Engineer: The starting design is a nanobody against pyridoxamine 5'-phosphate oxidase from Streptomyces.

Target: MTRAPARTAQQRKHDTLHRLEHDVDVWVATAAEDGGAPQLAPLSYVWDGAVLLVAAPVTTPTGRALHDTGVARLAVGPADDVVMIEGVAVAVPPADLPEEDAEIFAGKTGFDPRELAAPHLYFLIRPQRIRSWRTREEETGECEVMRDGEWLVAG

Starting binder: EVQLVESGGGLVKPGGSLRLSCAASGFTVSSSVMAWFRQAPGKEREFVSAILIAGWTEYADSVKGRFTISRDNAKNSLYLQMNSLRAEDTAVYYCARKKGLLGKLGEEDFYYWGQGTLVTVSS

Modelled complex:
């Protein structure tokens, strides 16, 4: 396997945004309260350029943990093209999500939580830290593209 | 009926401070994306700052570190604390409410607007 050269910071940001824009699913990890095992579940999402919108049933461990803790770790894309996100979350009941946003979610993800029998909450997740890498050189070097909620490269 | 009423504008010397207020009615400020925009003479209206429903904030680069957006949920009001004012901050400042929770923070993404309050920064 021929190793690609390390990307510039600008290219890593661009590729990260491209991934977020075009993928539909994200792995969501949440901490269990009281030191129990963490939860890990795939959720469909919409990226708007700044935040992710996901939905989860209110009764699932992931839905409860997102609601109760307001934090998550996210992974989007394959394991050999890593995008890892530390995010903060806020719950939005379906009644409080504008119809326009709900239609965007349904259109992008292919399912509409408003039509499901099991009650769902939407969650807005804002990235605080993002690390992206495709090679060992990138992983051990500068893989951070966002810190403290700010992109490290302008544009 | 949704209404947004700005106040607190005025004349201030460079380096000074001013606090703008926006009283909202007809909706709950904490459930909306709220923003301040400004329009200088002869220029297009530009984004200044926004506060999202979780209290997350965004700032234009030109005001970052000098301006602070906040809200008071009990008074259903939005504020902009402006410090270290410069002549280029002279503008009419507008309070605005975004239509949805998703999307960009451009002028076209905001549906409800106040009448504006004038801030003049001059010697």
């Amino acid at each position: 396997m021929t190793r690609a050269p390390a990307r510039t910071a600008q290219q890593r940001k661009h590729d990260t945004l491209h991934r977020l824009e075009h993928d539909v699913d994200v792995w969501v990890a949440t901490a269990a309260e009281d030191g129990g095992a963490p939860q890990l579940a795939p959720l469909s999402y919409v990226w708007d350029g700044a935040v992710l919108l996901v939905a989860a049933p209110v009764t699932t461990p992931t839905g409860r943990a997102l609601h109760d803790t307001g934090v998550a770790r996210l992974a989007v894309g394959p394991a050999d093209d890593v995008v890892m996100i530390e995010g903060v979350a806020v719950a939005v009941p379906p009644a409080d999500l504008p119809e326009e946003d709900a239609e965007i979610f349904a259109g992008k993800t292919g399912f509409d939580p408003r039509e499901l029998a099991a009650p769902h909450l939407y969650f807005l997740i804002r990235p605080q830290r993002i690390r992206s890498w495709r090679t060992r050189e990138e992983e051990t070097g500068e893989c951070e593209v966002m810190r403290d909620g700010e992109w490290l490269v302008a544009g | 009926e949704v209404q947004l009423v700005e106040s607190g504008g005025g004349l201030v010397k460079p380096g000074g401070s001013l606090r703008l207020s926006c009283a909202a009615s007809g909706f709950t400020v904490s459930s909306s994306v709220m923003a301040w925009f400004r329009q200088a003479p002869g220029k297009e209206r530009e984004f200044v700052s926004a506060i999202l429903i979780a209290g997350w904030t965004e700032y234009a680069d030109s005001v970052k570190g000098r301006f602070t957006i906040s809200r008071d949920n009990a008074k259903n009001s939005l504020y902009l604390q402006m410090n270290s004012l410069r002549a280029e901050d002279t503008a009419v400042y507008y309070c605005a409410r975004k239509k949805g929770l998703l999307g960009k923070l451009g002028e076209e993404d905001f549906y409800y607007w106040g009448q504006g309050t004038l801030v003049t920064v001059s010697s």

How does it sit?

Analyst: All structures and binding outcomes here are computed estimates, and none has been measured. Numbering runs sequentially along each chain, without an antibody scheme.

In the binder's CDR2, W56 lies against target V51, V88, V90, L124, I125 and R126, a largely hydrophobic patch formed mostly by strands. Binder I53 touches target V90 and L124, and binder A54 touches V90. Target R126 hydrogen-bonds to the backbone of binder T57 and forms a salt bridge with binder E58, while framework K64 pairs with target E150.

In CDR3, L101 rests on target V92, P98 and L124, and L102 on target D48, L53 and D101. The backbones of binder L101 and G103 hydrogen-bond to target D101 and D48, respectively.

Engineer: Take that as the template, meaning the best design so far. Consider A to L at position 54 with W to Q at position 56. Does that raise, lower or preserve binding?

Analyst: It lowers predicted binding sharply, and no reliable pose emerges. Glutamine probably cannot cover the hydrophobic patch as tryptophan's broad ring does, and leucine may crowd target V90. The two effects cannot be separated.

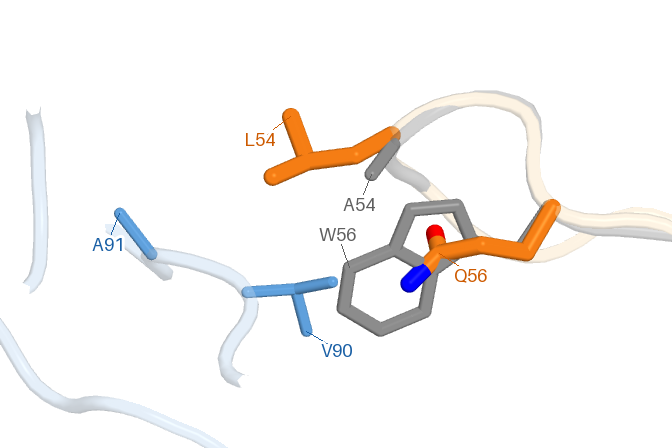
W to Q at position 56 and A to L at position 54 near target V90 and A91, with the old binder laid onto the new pose, old side chains gray, new ones orange and target residues blue. The close-ups each come from a single predicted structure, whose polar contacts are dashed; the text follows the consensus of the predictions, so the two can differ.

Engineer: How would binding shift with G to S at position 100?

Analyst: It would probably strengthen, and this mutant becomes the template. Glycine only grazes target P98 and D101, whereas serine rests against target E100 and hydrogen-bonds to D101. A small hydroxyl seems to suit this acidic helix.

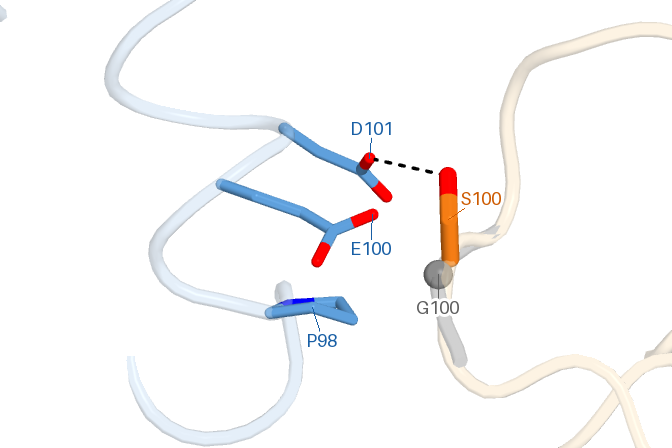
G to S at position 100, beside target P98, E100 and D101.

Engineer: Does S to Y at position 100 compromise binding relative to the template?

Analyst: Yes, severely, in the prediction. Serine's contacts with target E100 and D101 give way to an uncertain placement of the binder. Tyrosine also has a hydroxyl, but its ring probably carries it too far out to make the same bond.

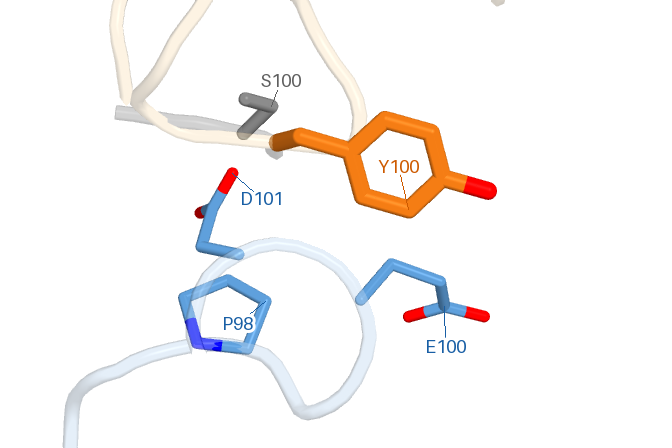
S to Y at position 100, beside target P98, E100 and D101.

Engineer: Evaluate the effect of L to N at position 101 on affinity.

Analyst: Predicted affinity falls steeply, with no dependable pose. Asparagine is near leucine's size but polar, so it is likely a poor partner for the nonpolar surface of target V92, P98 and L124.

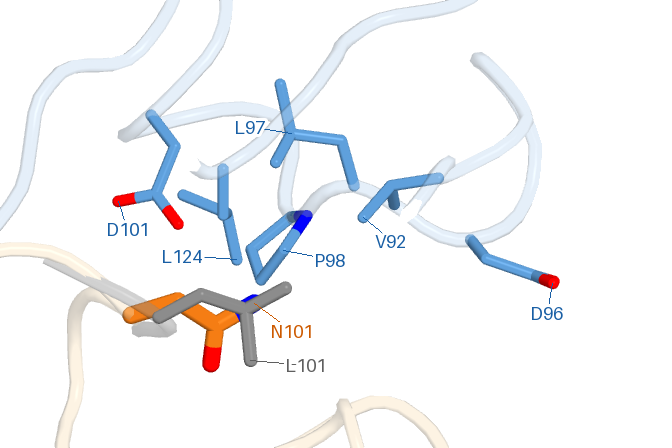
L to N at position 101, with target V92, P98, D101 and L124.

Engineer: Consider T to Q at position 57, L to F at position 101 and L to Y at position 102. Does binding rise, fall or hold?

Analyst: It is predicted to fall a long way. With no trustworthy pose, the fate of both leucines' packing and the backbone bond to target R126 is unclear. Adjacent rings might overcrowd the interface, but no single change can be blamed.

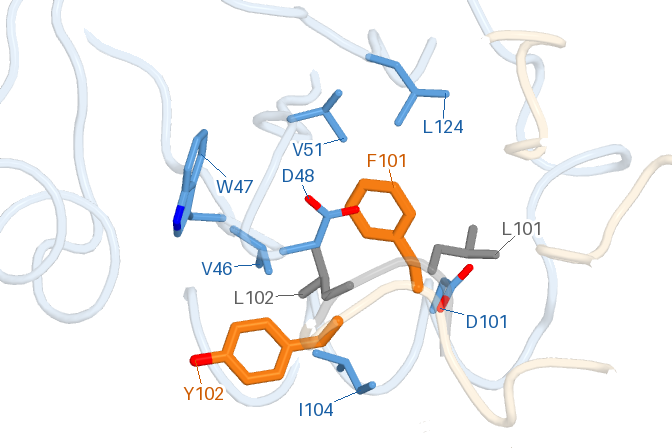
L to F at position 101 and L to Y at position 102 near target D48, D101 and L124, with the old binder laid onto the new pose.

Engineer: How would binding shift with S to K at position 100 and L to V at position 102?

Analyst: It would likely weaken greatly, and the binder finds no convincing placement. Lysine complements the target helix's charge but replaces the serine that bonds to D101. Valine may fall short of target L53. Either could be responsible.

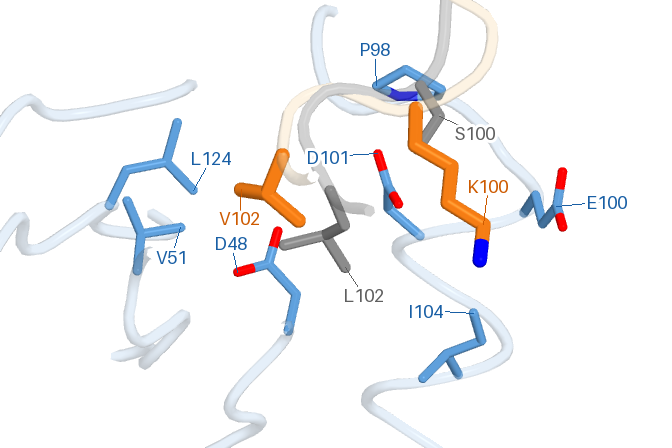
S to K at position 100 and L to V at position 102, with target D48, E100 and D101.

Engineer: Does A to L at position 54 with G to K at position 103 compromise binding?

Analyst: Yes, modelled binding is far worse and the pose is unresolved. Both changes add bulk where small residues meet the target, alanine against V90 and glycine bonding through its backbone to D48. Crowding or a distorted loop is plausible.

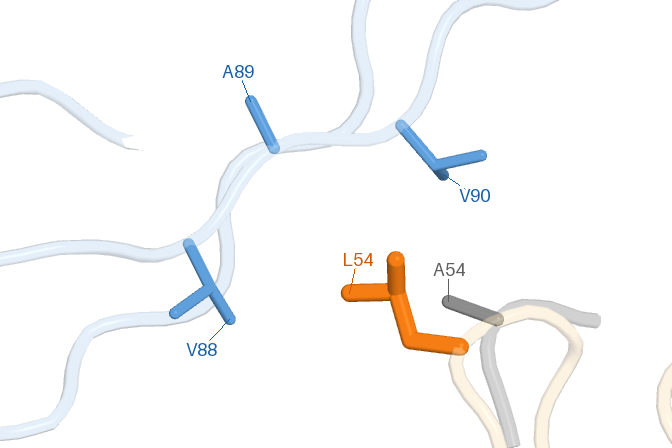
A to L at position 54, beside target V88, A89 and V90.

Engineer: Evaluate A to G at position 54 together with L to Y at position 101.

Analyst: Predicted affinity increases, and both changes enter the template. Tyrosine loses leucine's contact with target V92, but keeps the packing on P98 and L124 and the backbone bond to D101. It also hydrogen-bonds to the backbone of target D96. Glycine only brushes target V90. The new bond is an appealing explanation, though neither change is tested alone.

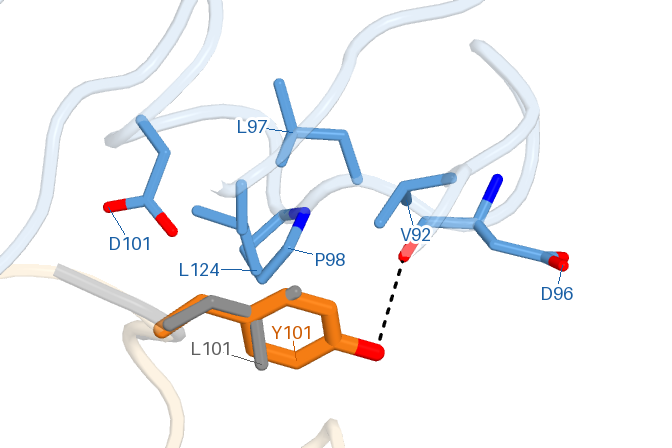
L to Y at position 101, with target D96, P98, D101 and L124.

Engineer: Consider G to A at position 54 and Y to W at position 101. Is binding raised, lowered or preserved?

Analyst: Roughly preserved, by the prediction, so the template stays. Alanine regains target V90, and tryptophan covers target V92, L97, P98 and L124 but lacks the bond to D96. Target D101 loses its bond to binder S100 and gains one to the backbone of binder L102. These gains and losses may cancel.

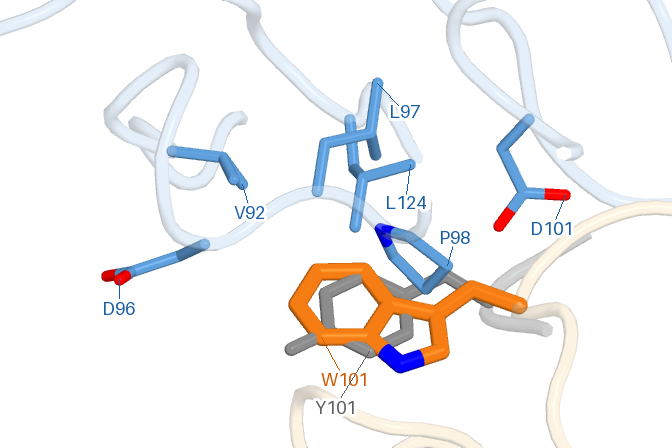
Y to W at position 101, with target V92, L97, P98 and L124.

Engineer: How would binding shift if the binder took on L to R at position 102?

Analyst: It would likely weaken. Arginine still touches target D48 and forms salt bridges with E100 and D101, but gives up L53. Elsewhere, binder S30 and S31 pick up target D96, and binder I53 reaches target V92. However, binder Y101 loses its bond to D96 and its packing on P98, and binder K64 loses target E150. The new charge pairs apparently do not repay the disturbed fit.

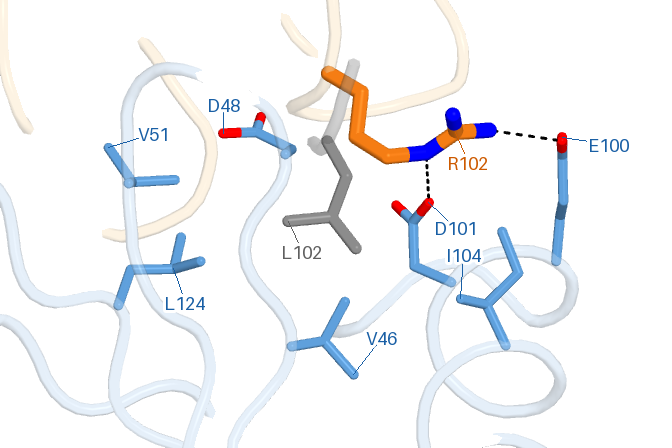
L to R at position 102, with target D48, E100 and D101.

Engineer: Do I to V at position 53, L to F at position 105 and Y to E at position 111 compromise binding?

Analyst: No, they are a predicted improvement, and all three join the template. Binder I53 by now only skims target L124, and valine makes no lasting contact. Binder positions 105 and 111 have none before or after, so these contacts do not explain the gain.

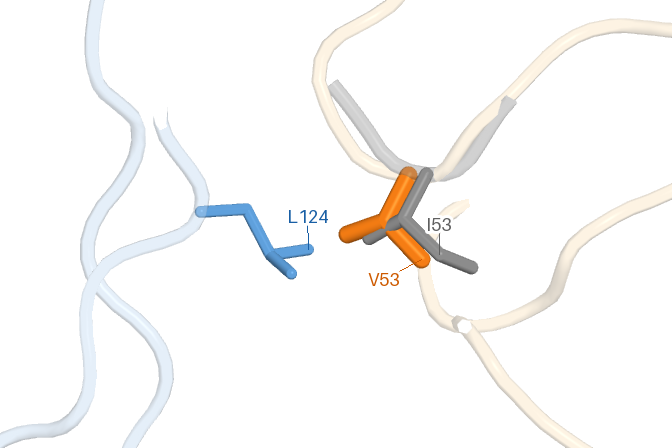
I to V at position 53, near target L124.

Engineer: Evaluate the effect of S to G at position 30.

Analyst: There is no discernible effect on computed affinity, and the template keeps serine. Neither residue at this CDR1 position engages the target consistently.

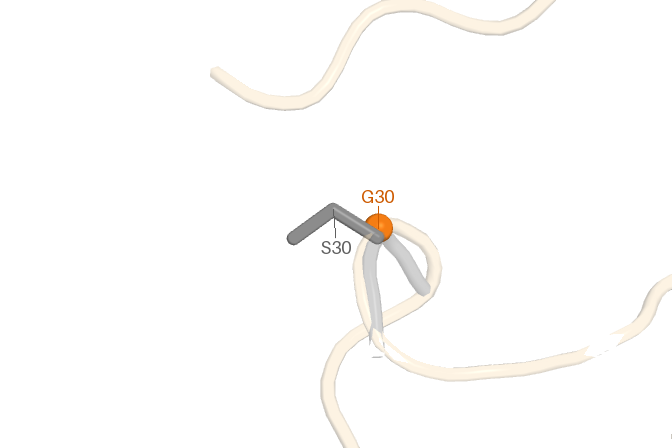
S to G at position 30, with no target residue close enough to draw.

Engineer: Consider V to I at position 53, Y to W at position 101 and D to E at position 109. Does binding rise, fall or hold?

Analyst: Predicted binding falls sharply. Isoleucine touches target L124, while binder position 109 stays unengaged. In this template Y101 already covers target V92, L97, P98 and L124, so tryptophan mainly trades the hydrogen bond to D96 for packing against it. Binder L102 also loses target L53. Those losses may matter, but tryptophan is tolerated in the earlier mutant, so it cannot simply take the blame.

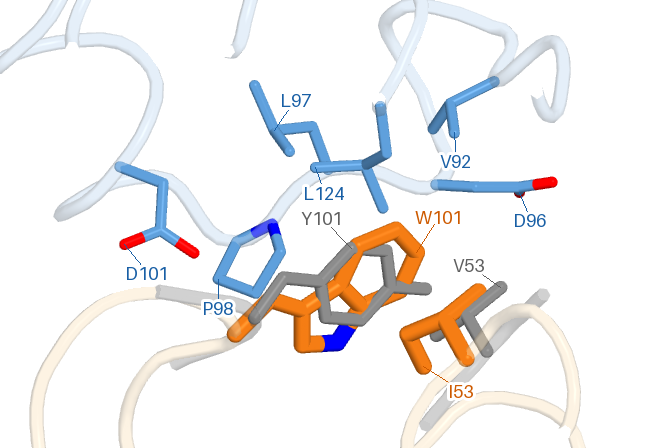
Y to W at position 101 and V to I at position 53, with target V92, D96, P98 and L124.

Engineer: How would binding shift with L to Y at position 102 alone?

Analyst: It would probably weaken drastically, leaving no credible pose. Leucine fits among target D48, L53 and D101, a space that seems unsuited to a longer, rigid ring.

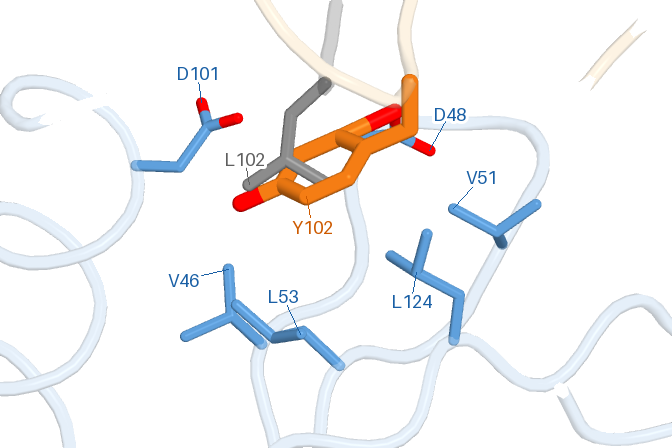
L to Y at position 102, with target D48, L53 and D101.

Engineer: Does S to G at position 30 with D to E at position 109 compromise binding?

Analyst: No, predicted binding about matches the template, which stays. Neither position holds a target contact before or after. This suggests that the earlier loss involving binder E109 owes more to the changes at 53 and 101, or to the combination.

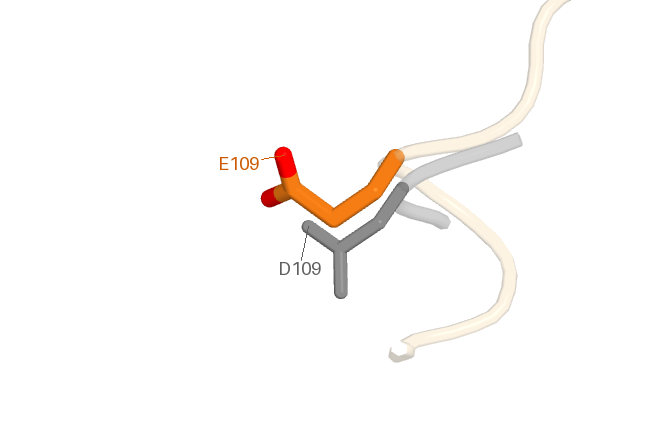
D to E at position 109, with no target residue close enough to draw.

Engineer: Which design comes out best overall?

Analyst: The one carrying V53, G54, S100, Y101, F105 and E111. Its predicted binding is far better than the starting design's, with moderate confidence in the modelled interface.

Final binder: EVQLVESGGGLVKPGGSLRLSCAASGFTVSSSVMAWFRQAPGKEREFVSAILVGGWTEYADSVKGRFTISRDNAKNSLYLQMNSLRAEDTAVYYCARKKSYLGKFGEEDFEYWGQGTLVTVSS

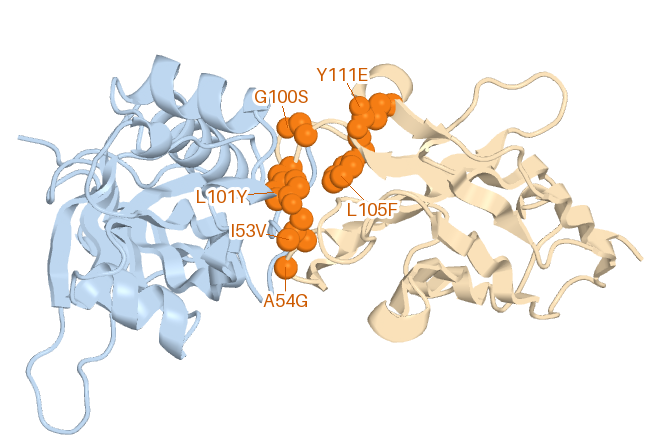
The final complex, with the target pale blue, the binder pale orange and side chains that differ from the start as orange spheres.

Engineer: What does this target want from a binder?

Analyst: The predictions favor hydrophobic packing bordered by well-placed polar contacts. Binder W56 supplies a broad ring over the target's strands, while E58 and K64 pair with target R126 and E150, though none of these is varied alone.

In CDR3, they favor a small hydrogen-bonding serine at 100 for target D101. At 101 they favor a large, mostly nonpolar side chain, with tyrosine also reaching the backbone of target D96 and tryptophan depending on context. Leucine at 102 suits target L53, and glycine at 103 retains a backbone bond to target D48. Binder V53, F105 and E111 help as a set, for reasons that remain unclear.

The predictions argue against tyrosine at 100, asparagine at 101, and tyrosine or arginine at 102. Leucine at 54, glutamine at 56, valine at 102 and lysine at 100 or 103 also warrant caution, although that evidence comes only from combined changes.